# Reshaping an antibody interface with a Salmonella sialidase domain-containing protein

Target, a sialidase domain-containing protein from Salmonella enterica: MDRSSDEGKHWNISFVPLEPDNAISGTNVALWDGVKKGMLWECCLENLLRWDGVIQPTLWESSPGHIHMLLRSTRGAIFRSDSIDYGATWSVARATSLPNNNSGIDLVSMQDGTLILALNPVNGNWGKRYPLSLIASQDNGESWLPLLDLESDHGEYSYPAIISEGGVVHITYTWNRKNIVYCRLQTV

Starting antibody Fv: VH: EVQLVESGGGLVQPGGSLRLSCATSGFTFNFYWISWVRQAPGKGLVWIGEVISLINIINYTPSLKDQFTISRDNAKNTLYLQMNSLRAEDTAVYYCTRPPLMPLNKSTTYKGYWGQGTLVTVSS VL: DIQMTQSPSSLSASVGDRVTITCRASQDISYYLNWYQQKPGKAPKLLIYYADYLQSGVPSRFSGSGSGTDFTFTISSLQPEDIATYYCQQLRFSSKTFGQGTKLEIK

The predicted pose of the binder on its target:
Amino acid sequence: MDRSSDEGKHWNISFVPLEPDNAISGTNVALWDGVKKGMLWECCLENLLRWDGVIQPTLWESSPGHIHMLLRSTRGAIFRSDSIDYGATWSVARATSLPNNNSGIDLVSMQDGTLILALNPVNGNWGKRYPLSLIASQDNGESWLPLLDLESDHGEYSYPAIISEGGVVHITYTWNRKNIVYCRLQTV
Amino acid sequence: EVQLVESGGGLVQPGGSLRLSCATSGFTFNFYWISWVRQAPGKGLVWIGEVISLINIINYTPSLKDQFTISRDNAKNTLYLQMNSLRAEDTAVYYCTRPPLMPLNKSTTYKGYWGQGTLVTVSS
Amino acid sequence: DIQMTQSPSSLSASVGDRVTITCRASQDISYYLNWYQQKPGKAPKLLIYYADYLQSGVPSRFSGSGSGTDFTFTISSLQPEDIATYYCQQLRFSSKTFGQGTKLEIK
Repeated sequence: MDRSSDEGKHWNISFVPLEPDNAISGTNVALWDGVKKGMLWECCLENLLRWDGVIQPTLWESSPGHIHMLLRSTRGAIFRSDSIDYGATWSVARATSLPNNNSGIDLVSMQDGTLILALNPVNGNWGKRYPLSLIASQDNGESWLPLLDLESDHGEYSYPAIISEGGVVHITYTWNRKNIVYCRLQTV
Repeated sequence: EVQLVESGGGLVQPGGSLRLSCATSGFTFNFYWISWVRQAPGKGLVWIGEVISLINIINYTPSLKDQFTISRDNAKNTLYLQMNSLRAEDTAVYYCTRPPLMPLNKSTTYKGYWGQGTLVTVSS
Repeated sequence: DIQMTQSPSSLSASVGDRVTITCRASQDISYYLNWYQQKPGKAPKLLIYYADYLQSGVPSRFSGSGSGTDFTFTISSLQPEDIATYYCQQLRFSSKTFGQGTKLEIK
């Protein structure tokens, strides 16, 4: 992660460590012998390792210098990393209890510290992208409550973006790869 | 302990109005859907409507929308049902309820709860 | 509006019997369905949520299954305290419709 202290002219780089996944092992050597004739090369160890991880963070700051990220992952759960030093160092990224199917997420922090997260709350294979939901936390992301399904039909509802401005939550997402939907929610 | 307590029921003349209250405690009021449901004597359950205060959404059974208004006072953790132009068929026990939510993980449960109800009788 | 039709409207069964109640939705509601028990003179009580999740504290003899438009509620071995009216409720749409109820009695 890069930080800038001079209006974007120079960058400081920080790295976010990721906890190891014991499901990736040396047993993939046996797959090499089976793959050289066909389909198993598409599932070879290198492809698994290159896709095993976290991407597309969303961020919030709970107090000055306390920065937090949630991350999309290949591992069935949303991952979290935290900094207490203005992003200079980060905790090992670890799985939360929130489900993820390697689909995008986005989070906004409201003025009172309430977090709202847009996600597909689905774990498991194939990355089903329905429902698309809003969930909320009032304890800095330690626990979450479902609020609303924005979409619940069979289909694909992906790539949410969420912001909060002037007591209004604004959400966009891709609808069935055909449209962009915009939702506006008045908060109280 | 989660509690929902309805009040404000009673006898009202046809054409009259009445406001019911649902006082809640034991949970963060703004973060949960809370609903009104009624049951006429000897009849089934009829869903009236619901609200979630955090994101300010109110839904109604369409046929009841012109007659009933749901509102709340977040500072008092209280839900209201304003009932207008009451008729004999509006005689019922009125319940407030907090429906269950799908768990996001194995360690968290979001139980459903019901109040004990308040009786509204519309009669001359 | 979504119509929720329960079958049967009433039934009688003996202690120990397996009891099955069905609920049919007029449109696809996926798994967005709750089951409630209401004993005479009491407020309803949630038993099953989201088609097949058992609420904590509810005896394991109660279960639910189904998705889409057809749902089943089962009591595996009927007990005397299970005398009640049972309701389904769909949760898929903004109007959260109840079924008409099924009255269960002991022979």

The site centers on the target's largely hydrophobic strand L145–D149, with L185–V188 and the polar loop S152–H154 nearby. The heavy chain covers the hydrophobic stretch, and the light chain meets its polar end.

H: and L: mark heavy- and light-chain residues, numbered sequentially along each chain; target residues have no prefix. Nothing here is measured in a lab: both the structures and the effects of mutations are computed predictions. Each variant is built on and compared with the current lead, initially the starting Fv.

## H:Y32N/H:I57L/H:M102L

H:Y32 rests against L145, H:I57 against L148, and H:M102 grazes P146. The variant is a much poorer predicted binder, with no reliable docking geometry. Asparagine may cover L145 badly, but the mutations cannot be judged separately.

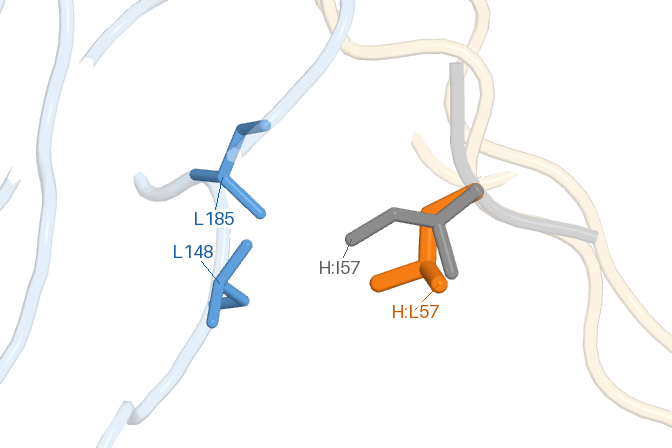
H:I57L beside L148 and L185, with the old side chain gray, the new one orange and target residues blue. The close-ups each come from a single predicted structure, whose polar contacts are dashed; only those that persist from model to model count as bonds in the text.

## H:I55Q/L:Y32T

H:I55 lies against L147, L148 and L185, while L:Y32 hydrogen-bonds to D149 and touches S152. Replacing both is expected to reduce affinity sharply, and the binding mode becomes uncertain. Glutamine probably suits the leucine cluster poorly, and threonine may be too short to reach D149.

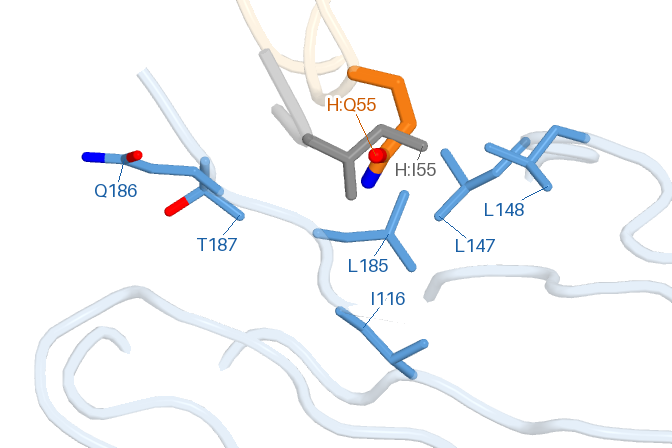
H:I55Q with L147, L148 and L185.

## H:N56S/L:R92H

H:N56 touches Q186 and V188. L:R92 hydrogen-bonds to S152 and forms a salt bridge with D153. This variant is a better predicted binder and becomes the current lead.

H:S56 hydrogen-bonds to the Q186 backbone, including through its own main chain. L:H92 gives up the salt bridge but touches and hydrogen-bonds to both S152 and D153. A closer polar fit at either place could explain the gain.

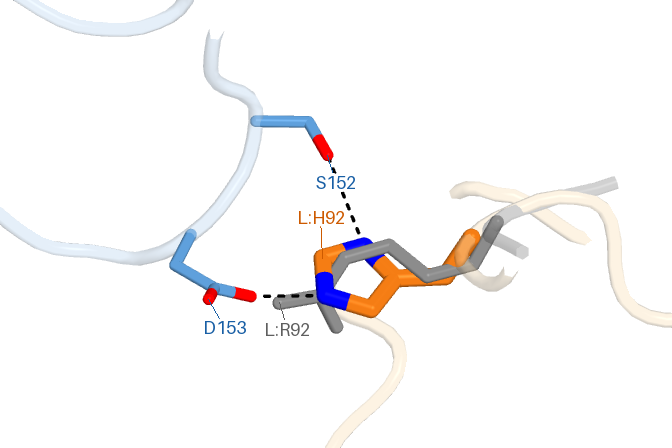
L:R92H with S152 and D153.

## H:Y32F/L:S30Y/L:Y31L

H:Y32 contacts L145, L:S30 has no lasting contact, and L:Y31 brushes K128 and P131. The result is a poorer predicted binder. H:F32 keeps L145, L:Y30 reaches D153 and H154, and L:L31 makes no stable contact. These contacts do not readily explain the decline.

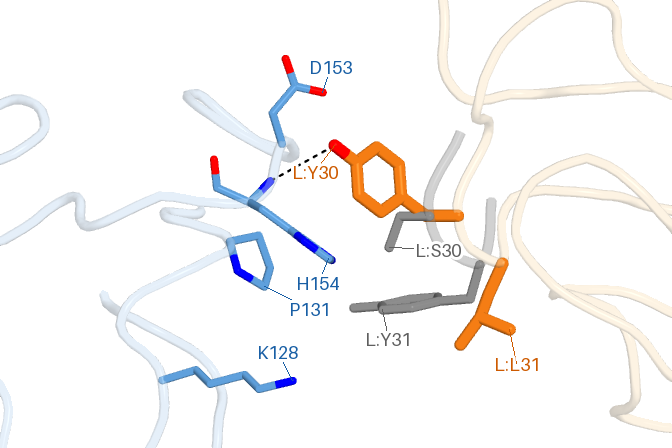
L:S30Y/L:Y31L with K128, P131, D153 and H154.

## H:L54R/H:L101V/L:Y31R

H:L54 touches L147 and, in the current lead, forms a main-chain hydrogen bond with V188. H:L101 covers L145 and P146; L:Y31 is peripheral. Predicted affinity falls steeply, and no dependable complex emerges. A charge beside hydrophobic L147 is one plausible cause.

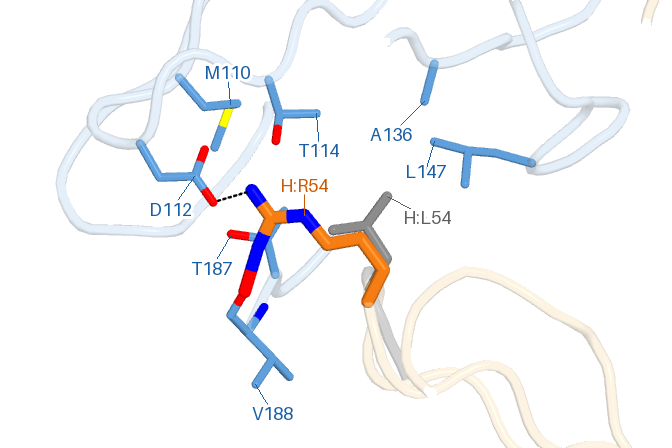
H:L54R with T114, L147, T187 and V188.

## H:I52M/H:L104H/L:Y31V/L:Y32A

H:I52 contacts L147, and H:L104 nestles among L98, I135, W144 and P146. L:Y31 skims the target, while L:Y32 bonds to D149. The combination is a far poorer predicted binder whose placement is uncertain. Histidine may be too polar for that hydrophobic patch, and alanine cannot supply tyrosine's hydrogen bond.

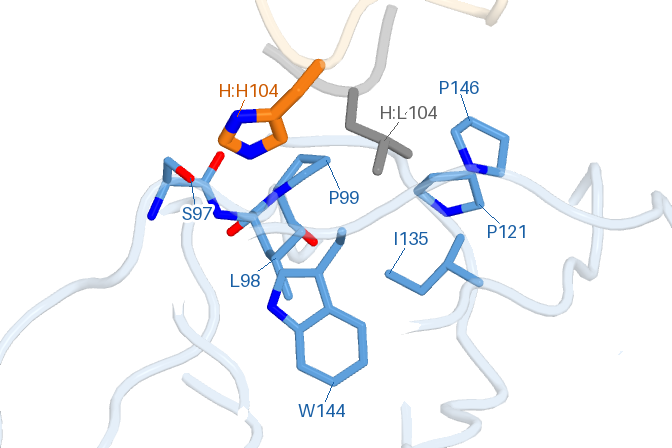
H:L104H, overlaid on the earlier design's pose, with L98, I135, W144 and P146.

## H:I57T/H:Y110I/L:D28E/L:H92E

H:I57 now contacts L148 and L185. H:Y110 covers L145 and P146 and hydrogen-bonds to the W144 backbone. L:D28 grazes H154, and L:H92 engages S152 and D153. These mutations are expected to reduce affinity greatly, leaving no trustworthy pose. Isoleucine lacks tyrosine's hydroxyl, and L:E92 may be repelled by D153.

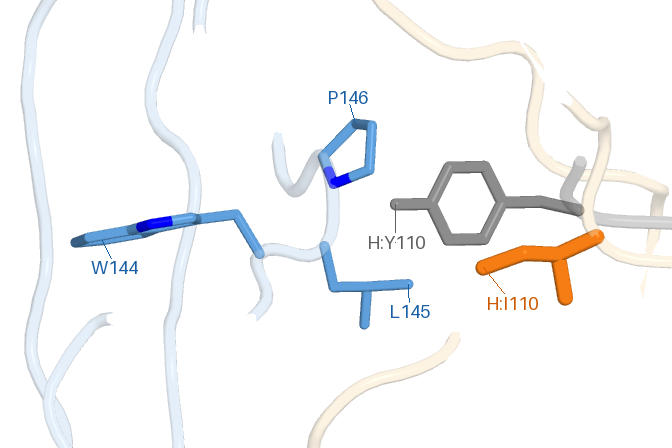
H:Y110I, overlaid on the earlier design's pose, with W144, L145 and P146.

## H:I57V/H:L104F/L:D28K

H:I57 meets L148 and L185, H:L104 occupies the patch around I135, and L:D28 lies near H154. This is a much poorer predicted binder.

H:F104 adds P99 and P121, but H:V57 loses L185 and L:K28 makes no lasting contact. The H:S56 main-chain bond to Q186 and the L:Y32 bond to D149 also disappear. The larger ring may gain local contacts while displacing the rest of the antibody.

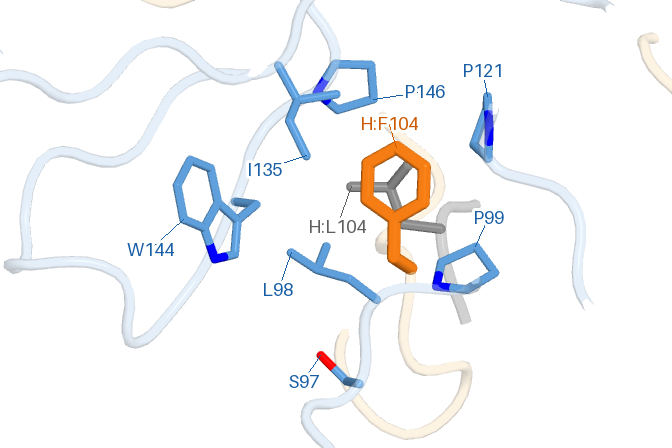
H:L104F with L98, P99, P121, I135, W144 and P146.

## H:F31H/H:L54D/H:Y110I

H:F31 lies across T114, A136, Q138 and L145. H:L54 touches L147, and H:Y110 meets W144–P146. A large loss of affinity is predicted, with no well-defined binding mode. Putting polar groups at two nonpolar contacts may be costly, although H:Y110I could also be responsible.

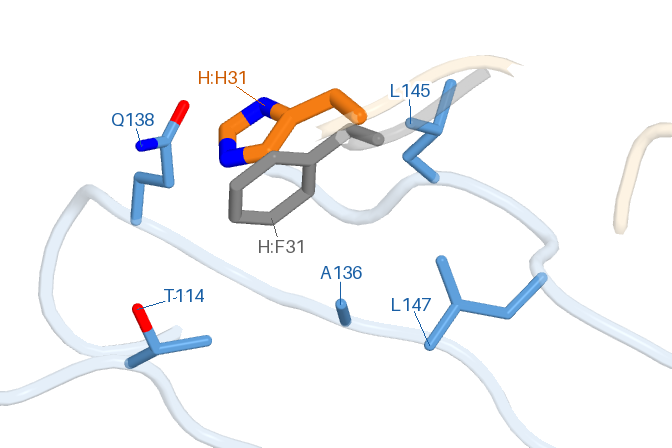
H:F31H, overlaid on the earlier design's pose, with T114, A136, Q138 and L145.

## H:F31I/H:I52T/H:L54I/H:Y110I

The original residues all contact the stretch L145–L147, with H:I52 and H:L54 sharing L147. The variant is a far poorer predicted binder and cannot be placed reliably. The replacements are mostly hydrophobic but all branch close to the backbone, suggesting that shape matters as well as polarity.

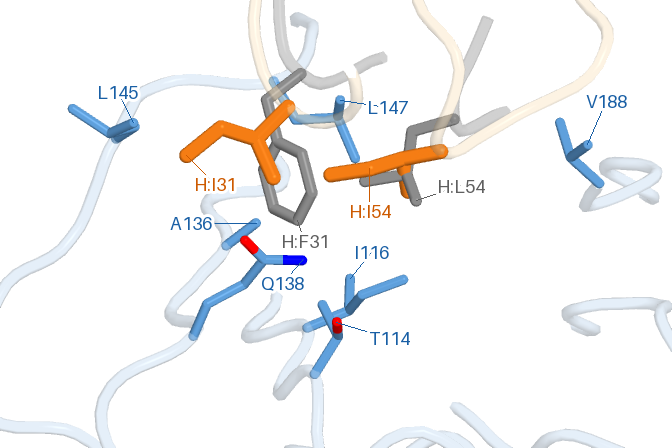
H:L54I/H:F31I with T114, A136, Q138, L145, L147 and V188.

## H:F31T/H:Y32L/H:I52Y

H:F31 and H:Y32 share L145, and H:I52 rests on L147. The change is expected to reduce affinity substantially. H:T31 and H:Y52 only skim the target, H:L32 loses steady contact, and H:W33 loses its hydrogen bond to the L147 backbone. Shrinking two aromatic residues while enlarging another side chain probably unsettles the fit along the strand.

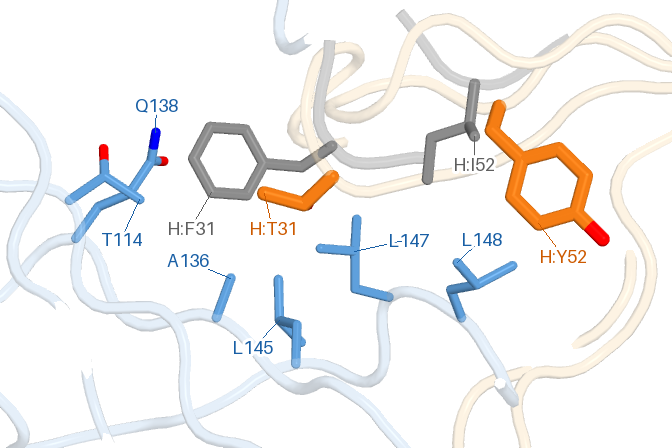
H:F31T/H:I52Y with T114, Q138, L145, L147 and L148.

## H:L54F/H:L101P

H:L54 contacts L147 and the V188 backbone, while H:L101 spans L145 and P146. Predicted affinity is essentially unchanged, so the current lead stays.

H:F54 keeps leucine's contacts and adds I116 and T187. H:P101 retains only P146, H:Y110 loses its bond to W144, and H:S56 loses part of its hold on Q186. Gains and losses may cancel.

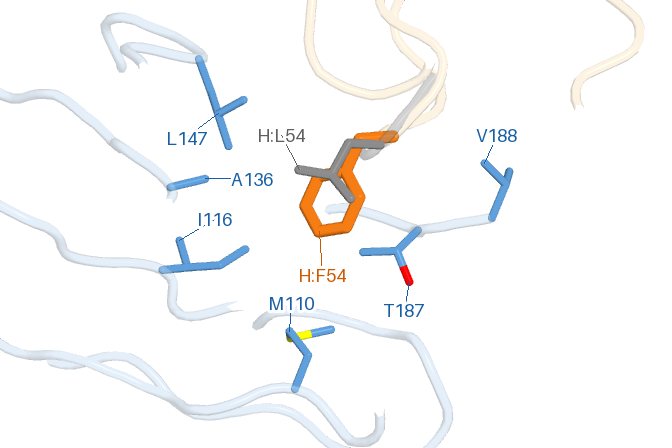
H:L54F with I116, L147, T187 and V188.

## H:L54M/H:N105Q

H:L54 sits against L147, and H:N105 hydrogen-bonds to S97. The pair gives a much poorer predicted binder. H:M54 adds I116, and H:Q105 adds L98 and W144, but H:I55 and H:I57 both leave L148, and H:I55 also leaves L185. The leucine cluster appears to matter more than the new contacts.

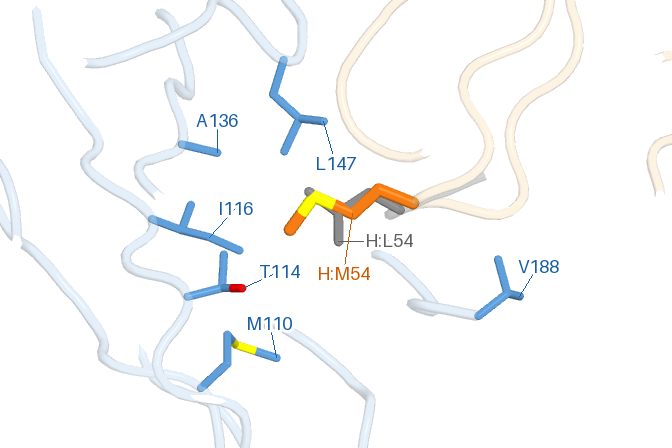
H:L54M with I116, L147 and V188.

## H:L54F/H:I55L/H:L101P/L:S30N

H:L54 touches L147, H:I55 now touches only L148 and L185, H:L101 covers L145 and P146, and L:S30 has no stable partner. Together the mutations are expected to enhance affinity, and all are carried into the current lead.

H:F54 again reaches I116 and T187, and H:P101 contacts P146. H:L55 spans L147, L148 and L185, while L:N30 hydrogen-bonds to H154 and the S152 backbone. Because H:L54F/H:L101P alone is neutral, the gain likely depends on H:I55L, L:S30N or both.

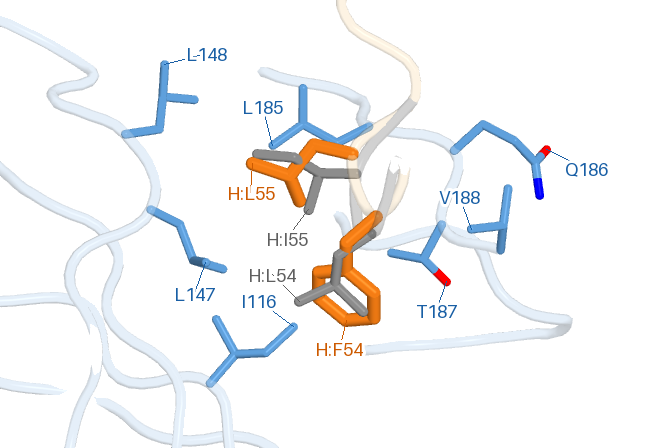
H:L54F/H:I55L with I116, L147, L148, L185, T187 and V188.

## H:S53D/H:F54G

H:S53 grazes V188, and H:F54 lies against I116, L147 and T187. The variant is a far poorer predicted binder. H:D53 remains peripheral, and H:G54 keeps only the main-chain bond to V188. L:N30 also loses H154. Removing the ring probably leaves a hydrophobic gap that the backbone bond cannot offset.

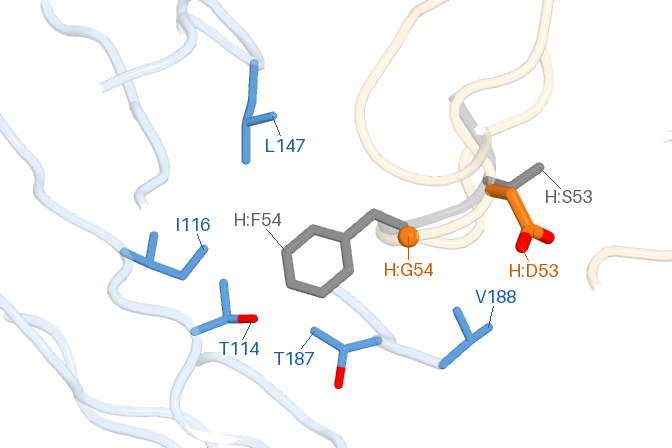
H:F54G/H:S53D with I116, L147, T187 and V188.

## H:L55I/H:M102R/L:N30S/L:H92R

H:L55 covers the leucine cluster, and H:M102 now touches P131. L:N30 and L:H92 bond to the S152–H154 loop. This set is expected to reduce affinity.

H:R102 gains a hydrogen bond to S133 and a salt bridge with D149. However, H:I55 merely brushes the target, L:S30 loses its contacts, and L:R92 keeps only a salt bridge with D153. The three reversions may outweigh what the new arginine offers.

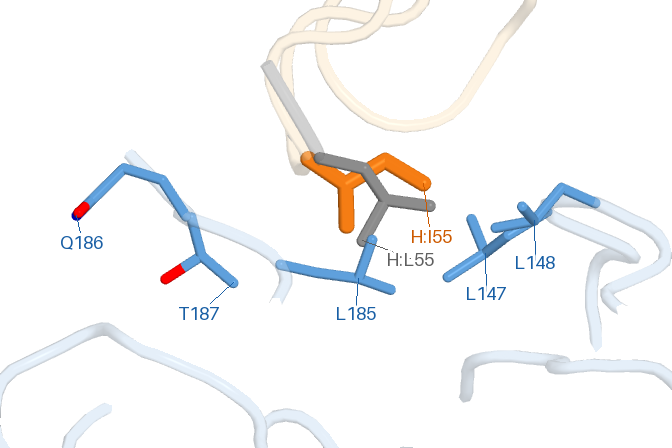
H:L55I with L147, L148, L185, Q186 and T187.

## H:N30I/H:I52L/H:M102R

H:N30 skims V188, H:I52 contacts L147, and H:M102 rests on P131. The variant is a better predicted binder and becomes the current lead.

H:I30 settles against V188, H:L52 keeps L147, and H:R102 again bonds to S133 and D149, although L:N30 loses H154. Pairing arginine with aspartate and isoleucine with valine plausibly helps, but neither mutation is isolated. H:M102R appears in both a poorer and a better variant, so its partners matter.

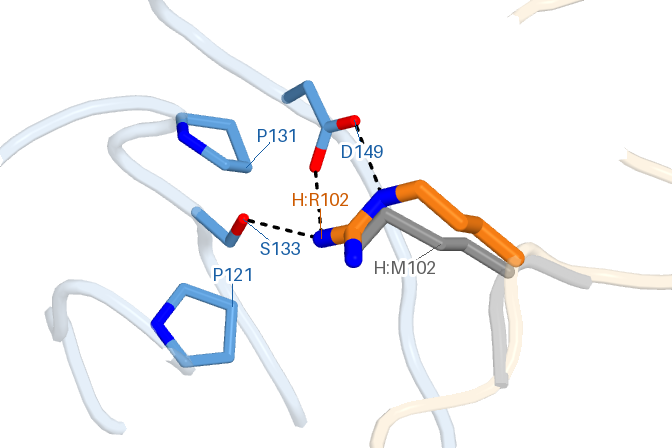
H:M102R with P121, P131, S133 and D149.

## The resulting design

The best design overall carries H:N30I/H:I52L/H:L54F/H:I55L/H:N56S/H:L101P/H:M102R/L:S30N/L:R92H. It is a far better predicted binder than the starting Fv, and its interface is modelled with confidence.

Final Fv: VH: EVQLVESGGGLVQPGGSLRLSCATSGFTFIFYWISWVRQAPGKGLVWIGEVLSFLSIINYTPSLKDQFTISRDNAKNTLYLQMNSLRAEDTAVYYCTRPPPRPLNKSTTYKGYWGQGTLVTVSS VL: DIQMTQSPSSLSASVGDRVTITCRASQDINYYLNWYQQKPGKAPKLLIYYADYLQSGVPSRFSGSGSGTDFTFTISSLQPEDIATYYCQQLHFSSKTFGQGTKLEIK

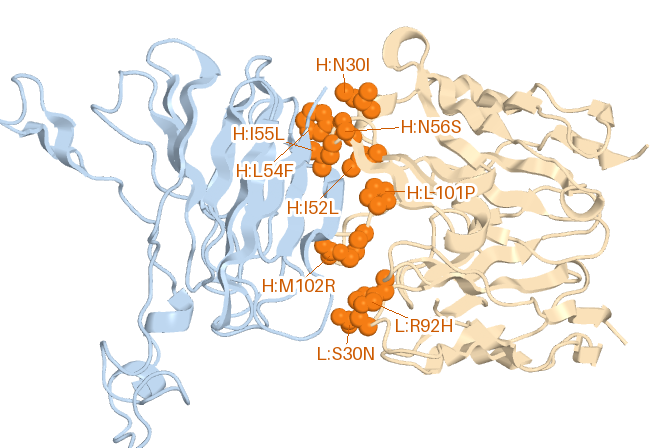
The final complex, with the target pale blue, the antibody pale orange and mutated side chains as orange spheres.

## What this target wants from a binder

The predictions favor well-fitted hydrophobic side chains over L147, L148 and L185: leucine at H:52 and H:55, phenylalanine at H:54 and isoleucine at H:57. H:I30 extends this cover to V188. Aromatic H:F31, H:Y32 and H:Y110 line the central strand, H:P101 meets P146, and H:L104 fits beside I135. H:W33, H:F54 and H:S56 add hydrogen bonds to the target backbone.

At the polar end, the predictions favor arginine at H:102 and tyrosine at L:32 for D149, with asparagine at L:30 and histidine at L:92 for the loop around S152.

They disfavor variants that put charged or polar groups at H:54, H:55 or H:57, remove the ring of H:F54, or replace H:F31, H:L104, H:Y110 or L:Y32, though these mutations are only ever seen in combination. Extra contacts at the edge seem to be a poor trade when they loosen the hold on the central leucines.